The target is a CMP/dCMP-type deaminase domain-containing protein from Pseudomonadales.

Target sequence: MTDDTDKAFLQQAIQLAIESVDEGGAPFGALVVHNGNVIARAGNRAKLDCDPTAHAEVAAIRMAGRMLRSAHMPEATLYASCEPCPMCLAATHWARIPRTVFAAPQETANRAGFADGNIAEQLYGQTHAVRPEQLGLTQIELENSAAPFQAWLKKHDLPPY

Starting minibinder sequence: SDLEDITDQDIEDLAKLYGDDFDNYIEFNLESMKGVPKGMSPKEWEDKVLSNMKEFIKEAKKQ

The predicted pose of the binder on its target:
Amino acid sequence: MTDDTDKAFLQQAIQLAIESVDEGGAPFGALVVHNGNVIARAGNRAKLDCDPTAHAEVAAIRMAGRMLRSAHMPEATLYASCEPCPMCLAATHWARIPRTVFAAPQETANRAGFADGNIAEQLYGQTHAVRPEQLGLTQIELENSAAPFQAWLKKHDLPPY
Amino acid sequence: SDLEDITDQDIEDLAKLYGDDFDNYIEFNLESMKGVPKGMSPKEWEDKVLSNMKEFIKEAKKQ
Repeated sequence: MTDDTDKAFLQQAIQLAIESVDEGGAPFGALVVHNGNVIARAGNRAKLDCDPTAHAEVAAIRMAGRMLRSAHMPEATLYASCEPCPMCLAATHWARIPRTVFAAPQETANRAGFADGNIAEQLYGQTHAVRPEQLGLTQIELENSAAPFQAWLKKHDLPPY
Repeated sequence: SDLEDITDQDIEDLAKLYGDDFDNYIEFNLESMKGVPKGMSPKEWEDKVLSNMKEFIKEAKKQ
């Protein structure tokens, strides 16, 4: 997978995150790509569905598993609009997804009022996963990585970044 | 060639088998065609996405 192809899929995840805000959800989006096809897309519906596990990444992984008829996805890549929280990172490993690419760092989510960094510090002992590349995490920050959070802040009448 | 291996009946059969999941799969990849990577023409990207979809459908027929 080329760097430019990764960026194209990340832009789709960012757009999903913006759409999630428009639909009343949190500003997060995720895709699962398998053999060059998008087999799953999801926004964050945790609040709307009253389901604390309904993060975009977990929802996309569940959908991908149904589509592939498998709990394990060793040929898949997860694309996330924002750095996965510890729950979502663990879910990628249970799914055997070898590579996760994300755009916005968790600090962007923290500035918008999301608690991901606090939970990560409680679970990891620090704000980020230890040895992220060994865990299959790659960041490609894009110019519009913060756009979903800006849309969310605007929708809730909060100060922009 | 790959298009000749996949019929309208095959697509209808897969839509019945997967239900909404197959419709979503088609939609996801039609939308993905709009996000052209740098260094590719829109035509090159569309052909690549379509080729991958044909491979998926071909594998799904074996189920």

All structures and binding effects described here are computed, and none is measured.

## Mutant 1: A60L

Think of A60L as a large predicted upgrade to binding. Ala60, in the binder's third helix, has no lasting contact with the target, whereas leucine reaches target Met67. Binder Phe56 also gains contact with target His34 and Ile39, and binder Asn52 gains a backbone hydrogen bond to target Asn37. The longer hydrophobic side chain probably helps seat the whole helix. This mutant becomes the incumbent, the design on which further substitutions are made.

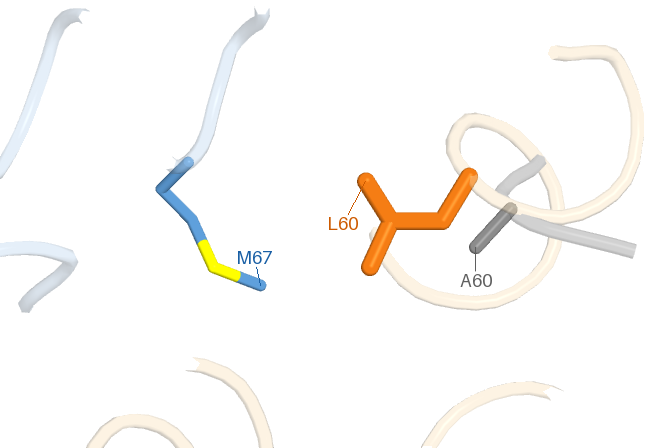
A60L beside target Met67, with the old side chain gray, the new one orange and target residues blue. Dashes in these pictures mark polar contacts in a single prediction; the text counts only contacts that most of the models share.

## Mutant 2: K38E and E59R

K38E and E59R, applied to the incumbent, are predicted to yield a looser binder. Binder Lys38, in a loop, lies against target Asp4, so glutamate there brings negative charges together. In the third helix, Glu59 hydrogen-bonds to target His34, although it sits near the like-charged target Glu75. Arginine only grazes them. The new repulsion or the lost bond could be responsible, and neither substitution is kept.

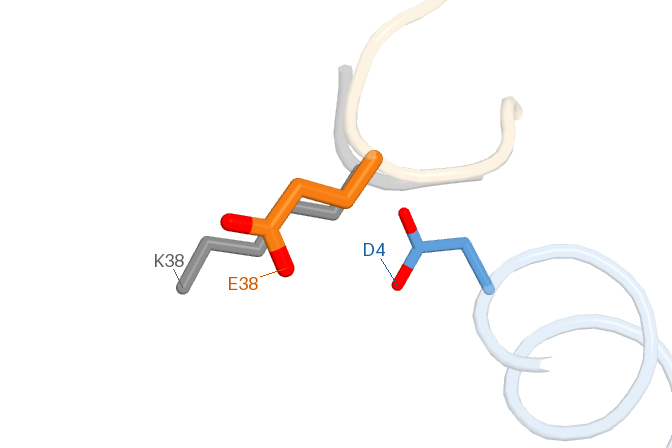
K38E next to target Asp4.

## Mutant 3: Y25T

Effect of Y25T on affinity: little or none expected. Tyr25, in the binder's second helix, hydrogen-bonds to target Asn37 and rests against target Ile39 and Met67. Threonine retains only Ile39. Binder Asp21 now meets Met67, perhaps compensating, while binder Lys38 leaves target Asp4. The ring and its hydrogen bond appear dispensable in this setting, but the incumbent stands.

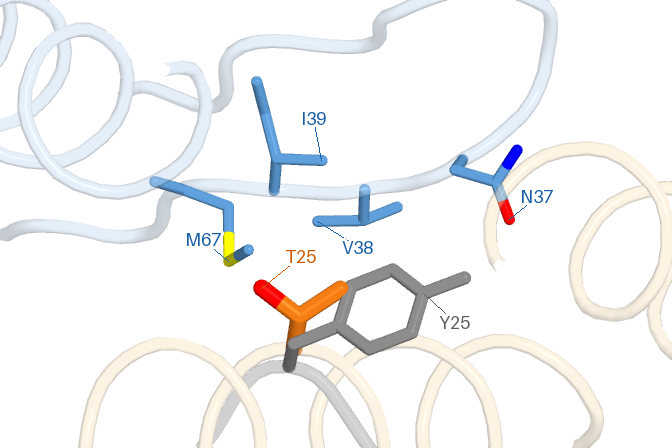
Y25T with target Asn37, Val38, Ile39 and Met67.

## Mutant 4: N29M and F56I

If N29M and F56I are tested together, they are predicted to come out far behind the incumbent. Binder Asn29, in the second helix, hydrogen-bonds to the backbone of target Val38, a role methionine's side chain cannot fill. Binder Phe56 spans target His34, Ile39, Met67 and Leu68, probably too wide a patch for isoleucine. The mutant cannot be placed reliably on the target, so its contacts are unknown. Both substitutions are dropped, with their separate effects unresolved.

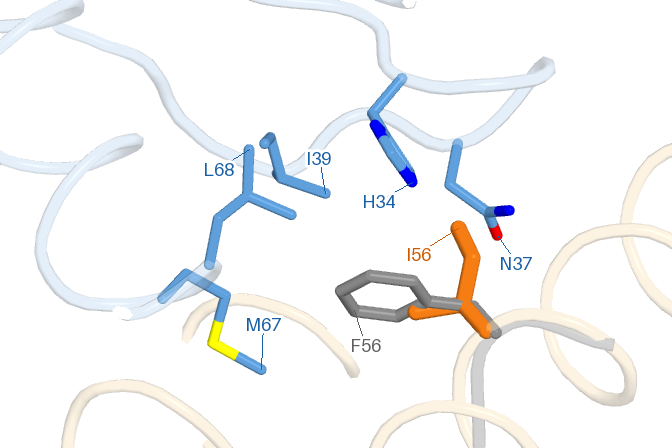
F56I laid onto the earlier design's pose, with target His34, Asn37, Ile39, Met67 and Leu68.

## Mutant 5: G35F

Given G35F, predicted binding to the target drops sharply. Gly35, in the binder's loop, only brushes target Ala8. With phenylalanine there, no dependable bound arrangement emerges, so contacts cannot explain the loss. The incumbent is unchanged.

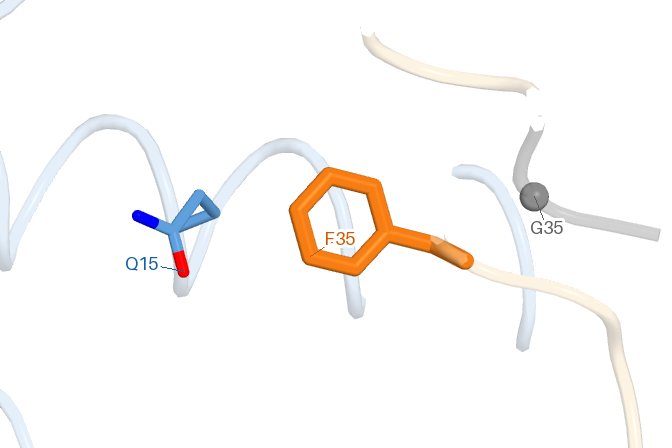
G35F near target Gln15.

## Mutant 6: Y25F and G35F

Think of Y25F with G35F as a predicted upgrade to binding. Binder Phe25 gives up tyrosine's hydrogen bond but stays against target Asn37, Ile39 and Met67. Binder Phe35 now lies along a target helix, covering Ala8, Gln11, Gln12 and Gln15, where glycine offered almost no surface.

G35F alone fares very poorly, so its effect evidently depends on position 25, though the contacts do not show why. Y25F is not tried alone on the incumbent, and the gain belongs to the pair. Both join A60L in the new incumbent.

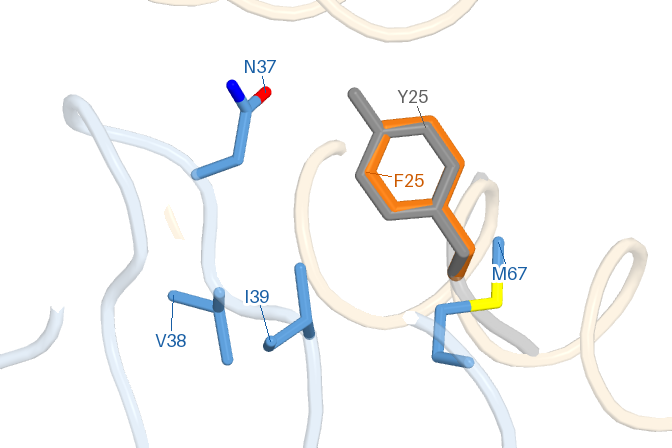
Y25F with target Asn37, Val38, Ile39 and Met67.

## Mutant 7: Y18I

Y18I, applied to this new incumbent, yields a looser binder in the prediction. Tyr18, in the binder's first helix, touches target Met67 and Arg69, while isoleucine reaches only Met67. Binder Leu60 also loses Met67, although binder Asp21 gains it and binder Glu59 meets target His34. A flat ring probably suits the arginine better than a short, branched side chain does. Tyr18 stays.

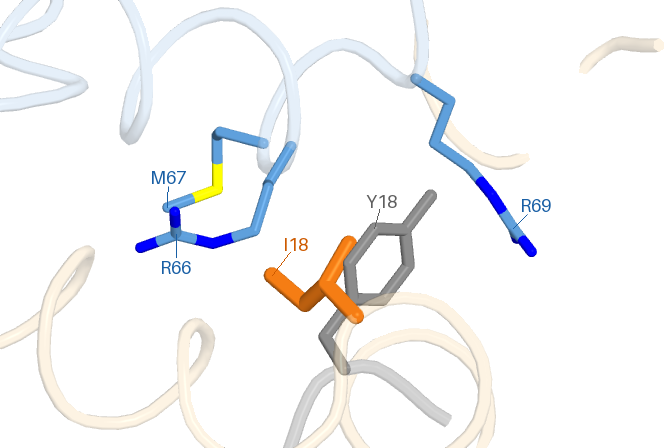
Y18I with target Arg66, Met67 and Arg69.

## Mutant 8: Y18W

Expected effect of Y18W on affinity: essentially none. Tryptophan preserves the contacts with target Met67 and Arg69 and adds a hydrogen bond to the Met67 backbone. Set beside isoleucine, this suggests that an aromatic face reaching both residues is what counts. The extra bond brings no evident benefit, and the incumbent keeps tyrosine.

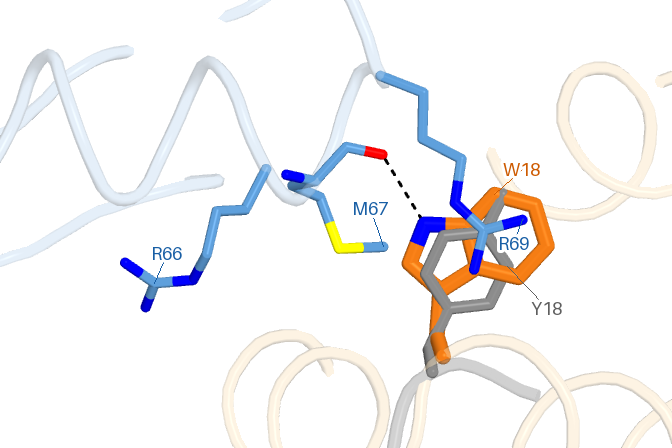
Y18W with target Arg66, Met67 and Arg69.

## Mutant 9: L17W and F25W

If L17W and F25W are tested together, they are expected to finish about level with the incumbent. Binder residue 17, in the first helix, bonds to target Arg69 through its backbone with either side chain. Binder Trp25 hydrogen-bonds to target Asn37 and still covers Ile39 and Met67. Elsewhere, binder Glu59 meets target His34, but binder Met53 loses its backbone bond to Asn37 and binder Leu60 parts from Met67. Gains and losses may cancel, and neither substitution is carried forward.

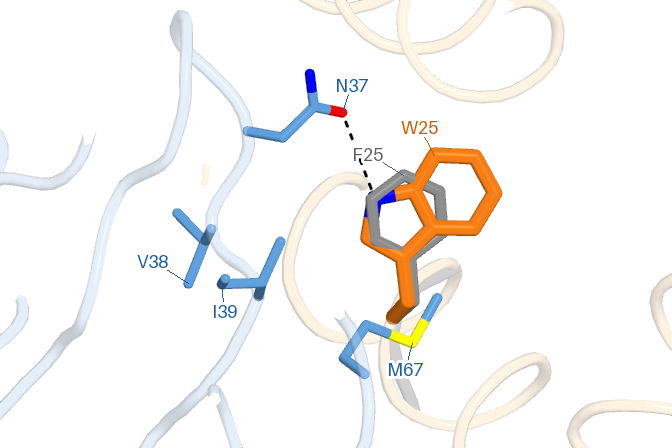
F25W with target Asn37, Val38, Ile39 and Met67.

## Mutant 10: E31R

Given E31R, modelled binding stays roughly level. Glu31, in the binder's second helix, has only glancing contact with target Arg41. Arginine puts a like charge nearby, apparently at little cost, perhaps because flexible side chains at the rim can turn toward water. Glu31 remains.

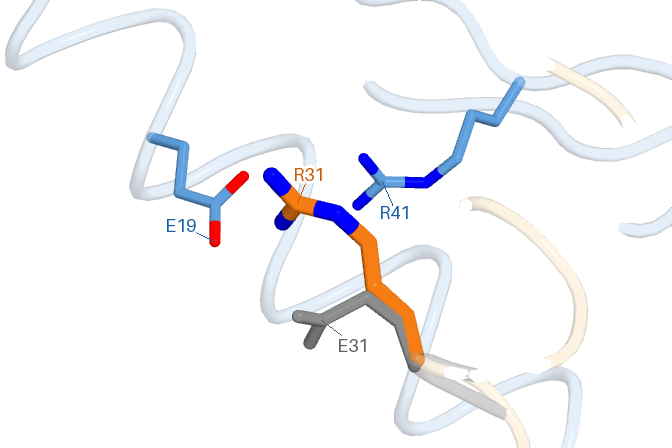
E31R with target Glu19 and Arg41.

## Mutant 11: L17F and N52T

Think of L17F with N52T as a predicted downgrade to binding. Binder Phe17 leans on target Arg69 but lacks the earlier backbone hydrogen bond. In the third helix, Thr52 keeps the backbone bond to target Asn37 and adds another hydrogen bond to it, but loses target Gly36. Binder Asn29 gains contact with Asn37 as binder Phe56 loses it, and binder Tyr18 leaves target Met67. The losses seem to outweigh the gains, though neither substitution can be singled out. Both are set aside.

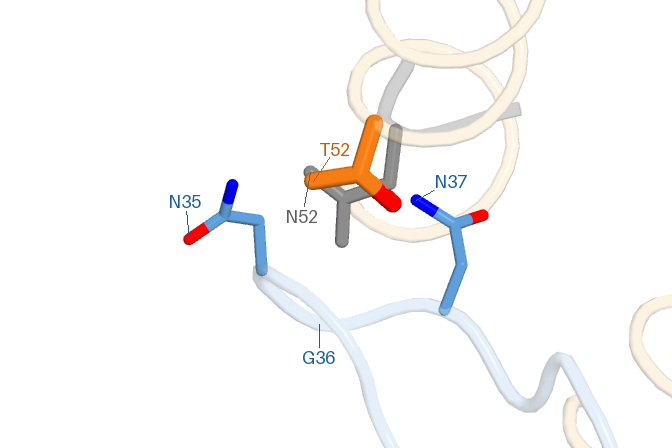
N52T with target Asn35, Gly36 and Asn37.

## Mutant 12: F35Y

F35Y, applied to the incumbent, yields a binder predicted to be about equivalent. Tyrosine in the loop still covers target Ala8, Gln11 and Gln12, though no longer Gln15. The shared ring probably does most of the work, and the binder retains Phe35.

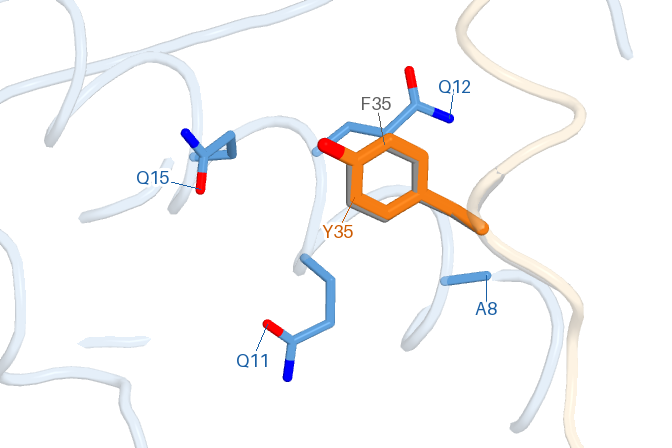
F35Y with target Ala8, Gln11, Gln12 and Gln15.

## Mutant 13: F25P

Predicted effect of F25P on affinity: strongly detrimental. The ring that meets target Asn37, Ile39 and Met67 is gone, and the mutant's placement is too uncertain to read contacts from. Threonine is tolerated here in an earlier background, so smaller size may not be the main problem. Proline lacks a backbone NH and likely distorts the binder's second helix. Phe25 stays.

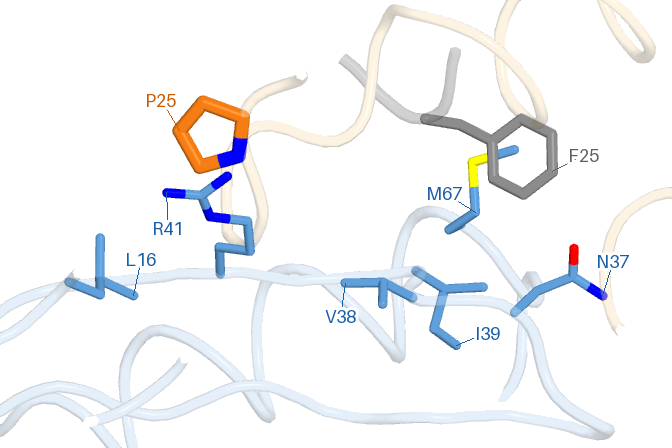
F25P laid onto the earlier design's pose, with target Leu16, Asn37, Val38, Ile39, Arg41 and Met67.

## Mutant 14: F35L

If F35L is tested, it is predicted to trail the incumbent. Leucine holds target Gln12 but lets go of Ala8, Gln11 and Gln15, and binder Trp45 separates from target Phe9. Since tyrosine is tolerated, this stretch of target helix seems to favor a broad ring over hydrophobicity alone. The incumbent stands.

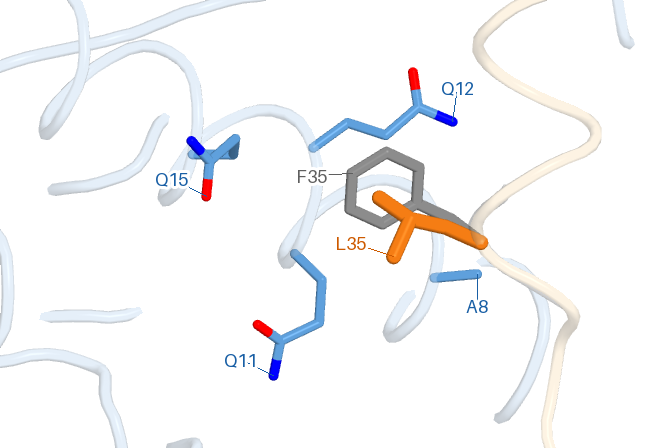
F35L with target Ala8, Gln11, Gln12 and Gln15.

## Mutant 15: Y18A and S32Y

Given Y18A and S32Y, computed binding falls steeply. Alanine removes the binder ring that meets target Met67 and Arg69. In the binder's second helix, bulky tyrosine replaces a small serine that hydrogen-bonds to target Gln12. Lost packing and crowding are both plausible causes, but there is no trustworthy complex to inspect and neither substitution is isolated. Neither is kept.

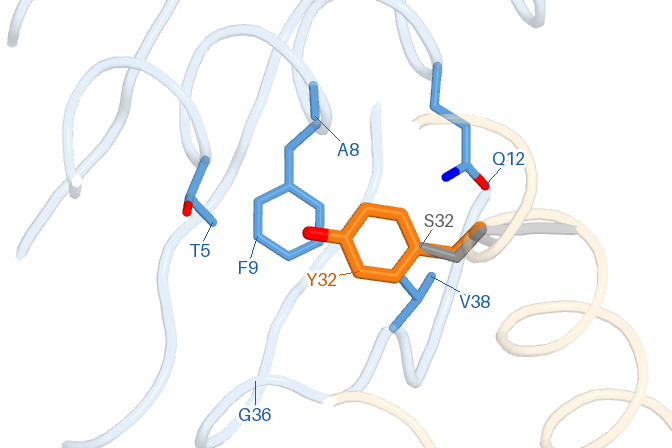
S32Y with target Thr5, Ala8, Phe9, Gln12, Gly36 and Val38.

## Mutant 16: F28V

Think of F28V as a large predicted downgrade to binding. Phe28, in the binder's second helix, lies across the target strand from Val38 to Arg41 and reaches target Met63. Valine keeps Val38 and Arg41 but loses Ile39, Ala40 and Met63. It is probably too short to fill this hydrophobic patch, and Phe28 remains.

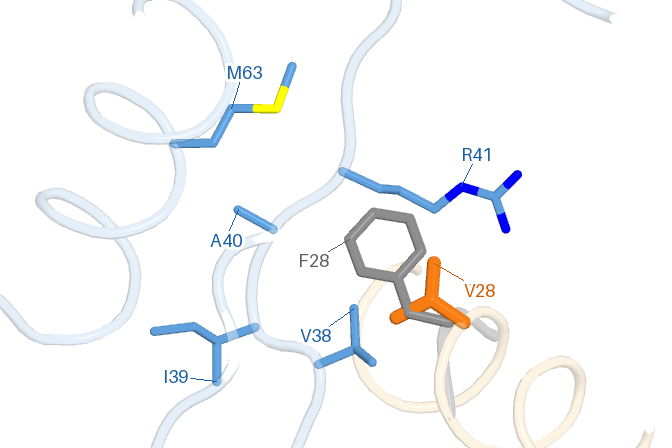
F28V with target Val38, Ile39, Ala40, Arg41 and Met63.

## Mutant 17: F56A

F56A, applied to the incumbent, is expected to yield a looser binder. From the binder's third helix, Phe56 contacts target His34, Asn37, Ile39, Met67 and Leu68, while alanine merely skims Asn37. Binder Asn29 picks up contact with Asn37, apparently too little to replace a ring bridging the target's strands and helix. The substitution is not kept.

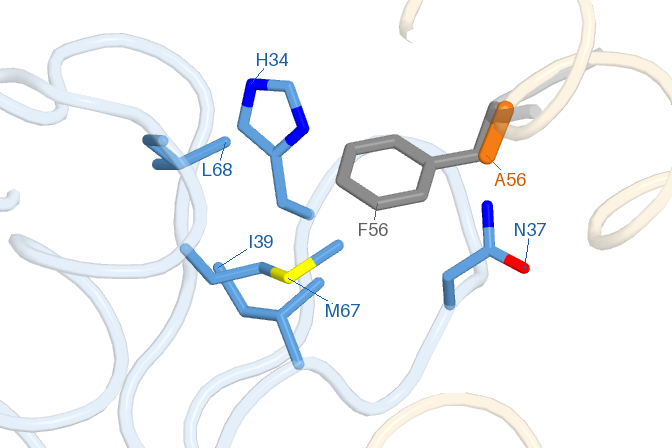
F56A with target His34, Asn37, Ile39, Met67 and Leu68.

## The final design and what the target favors

The best design overall is mutant 6, which carries Y25F, G35F and A60L. It is predicted to bind far better than the starting design, and its interface is modelled with confidence.

Final sequence: SDLEDITDQDIEDLAKLYGDDFDNFIEFNLESMKFVPKGMSPKEWEDKVLSNMKEFIKELKKQ

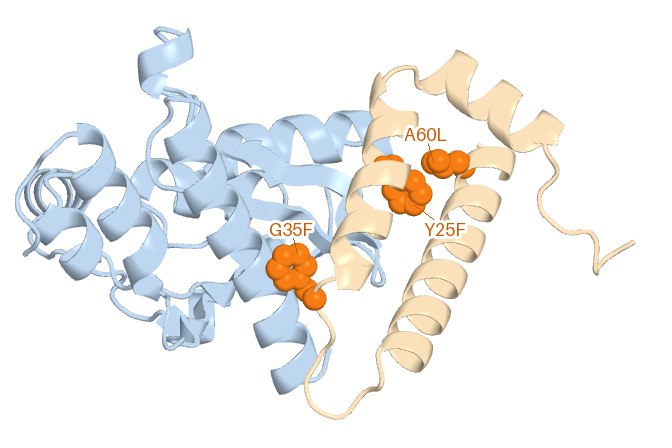
The whole final complex, with the target pale blue, the binder pale orange and the side chains from Y25F, G35F and A60L as orange spheres.

The predictions favor broad hydrophobic cover over target Ile39, Met63 and Met67. On the binder, that means phenylalanine at 28 and 56, leucine at 60, and tyrosine or tryptophan at 18 to reach target Arg69 as well. Against the target helix from Ala8 to Gln15, they favor phenylalanine or tyrosine at binder position 35, paired with Phe25. Position 25 otherwise allows some variety, and an added hydrogen bond there or at 18 comes with no clear gain.

The predictions disfavor smaller aliphatic side chains at binder positions 18, 28, 35 and 56, proline at 25, and Phe35 combined with Tyr25. More tentatively, because the evidence comes from paired substitutions, they favor keeping binder Asn29 and Ser32 as compact hydrogen-bonding partners and avoiding a negative charge at binder position 38, beside target Asp4.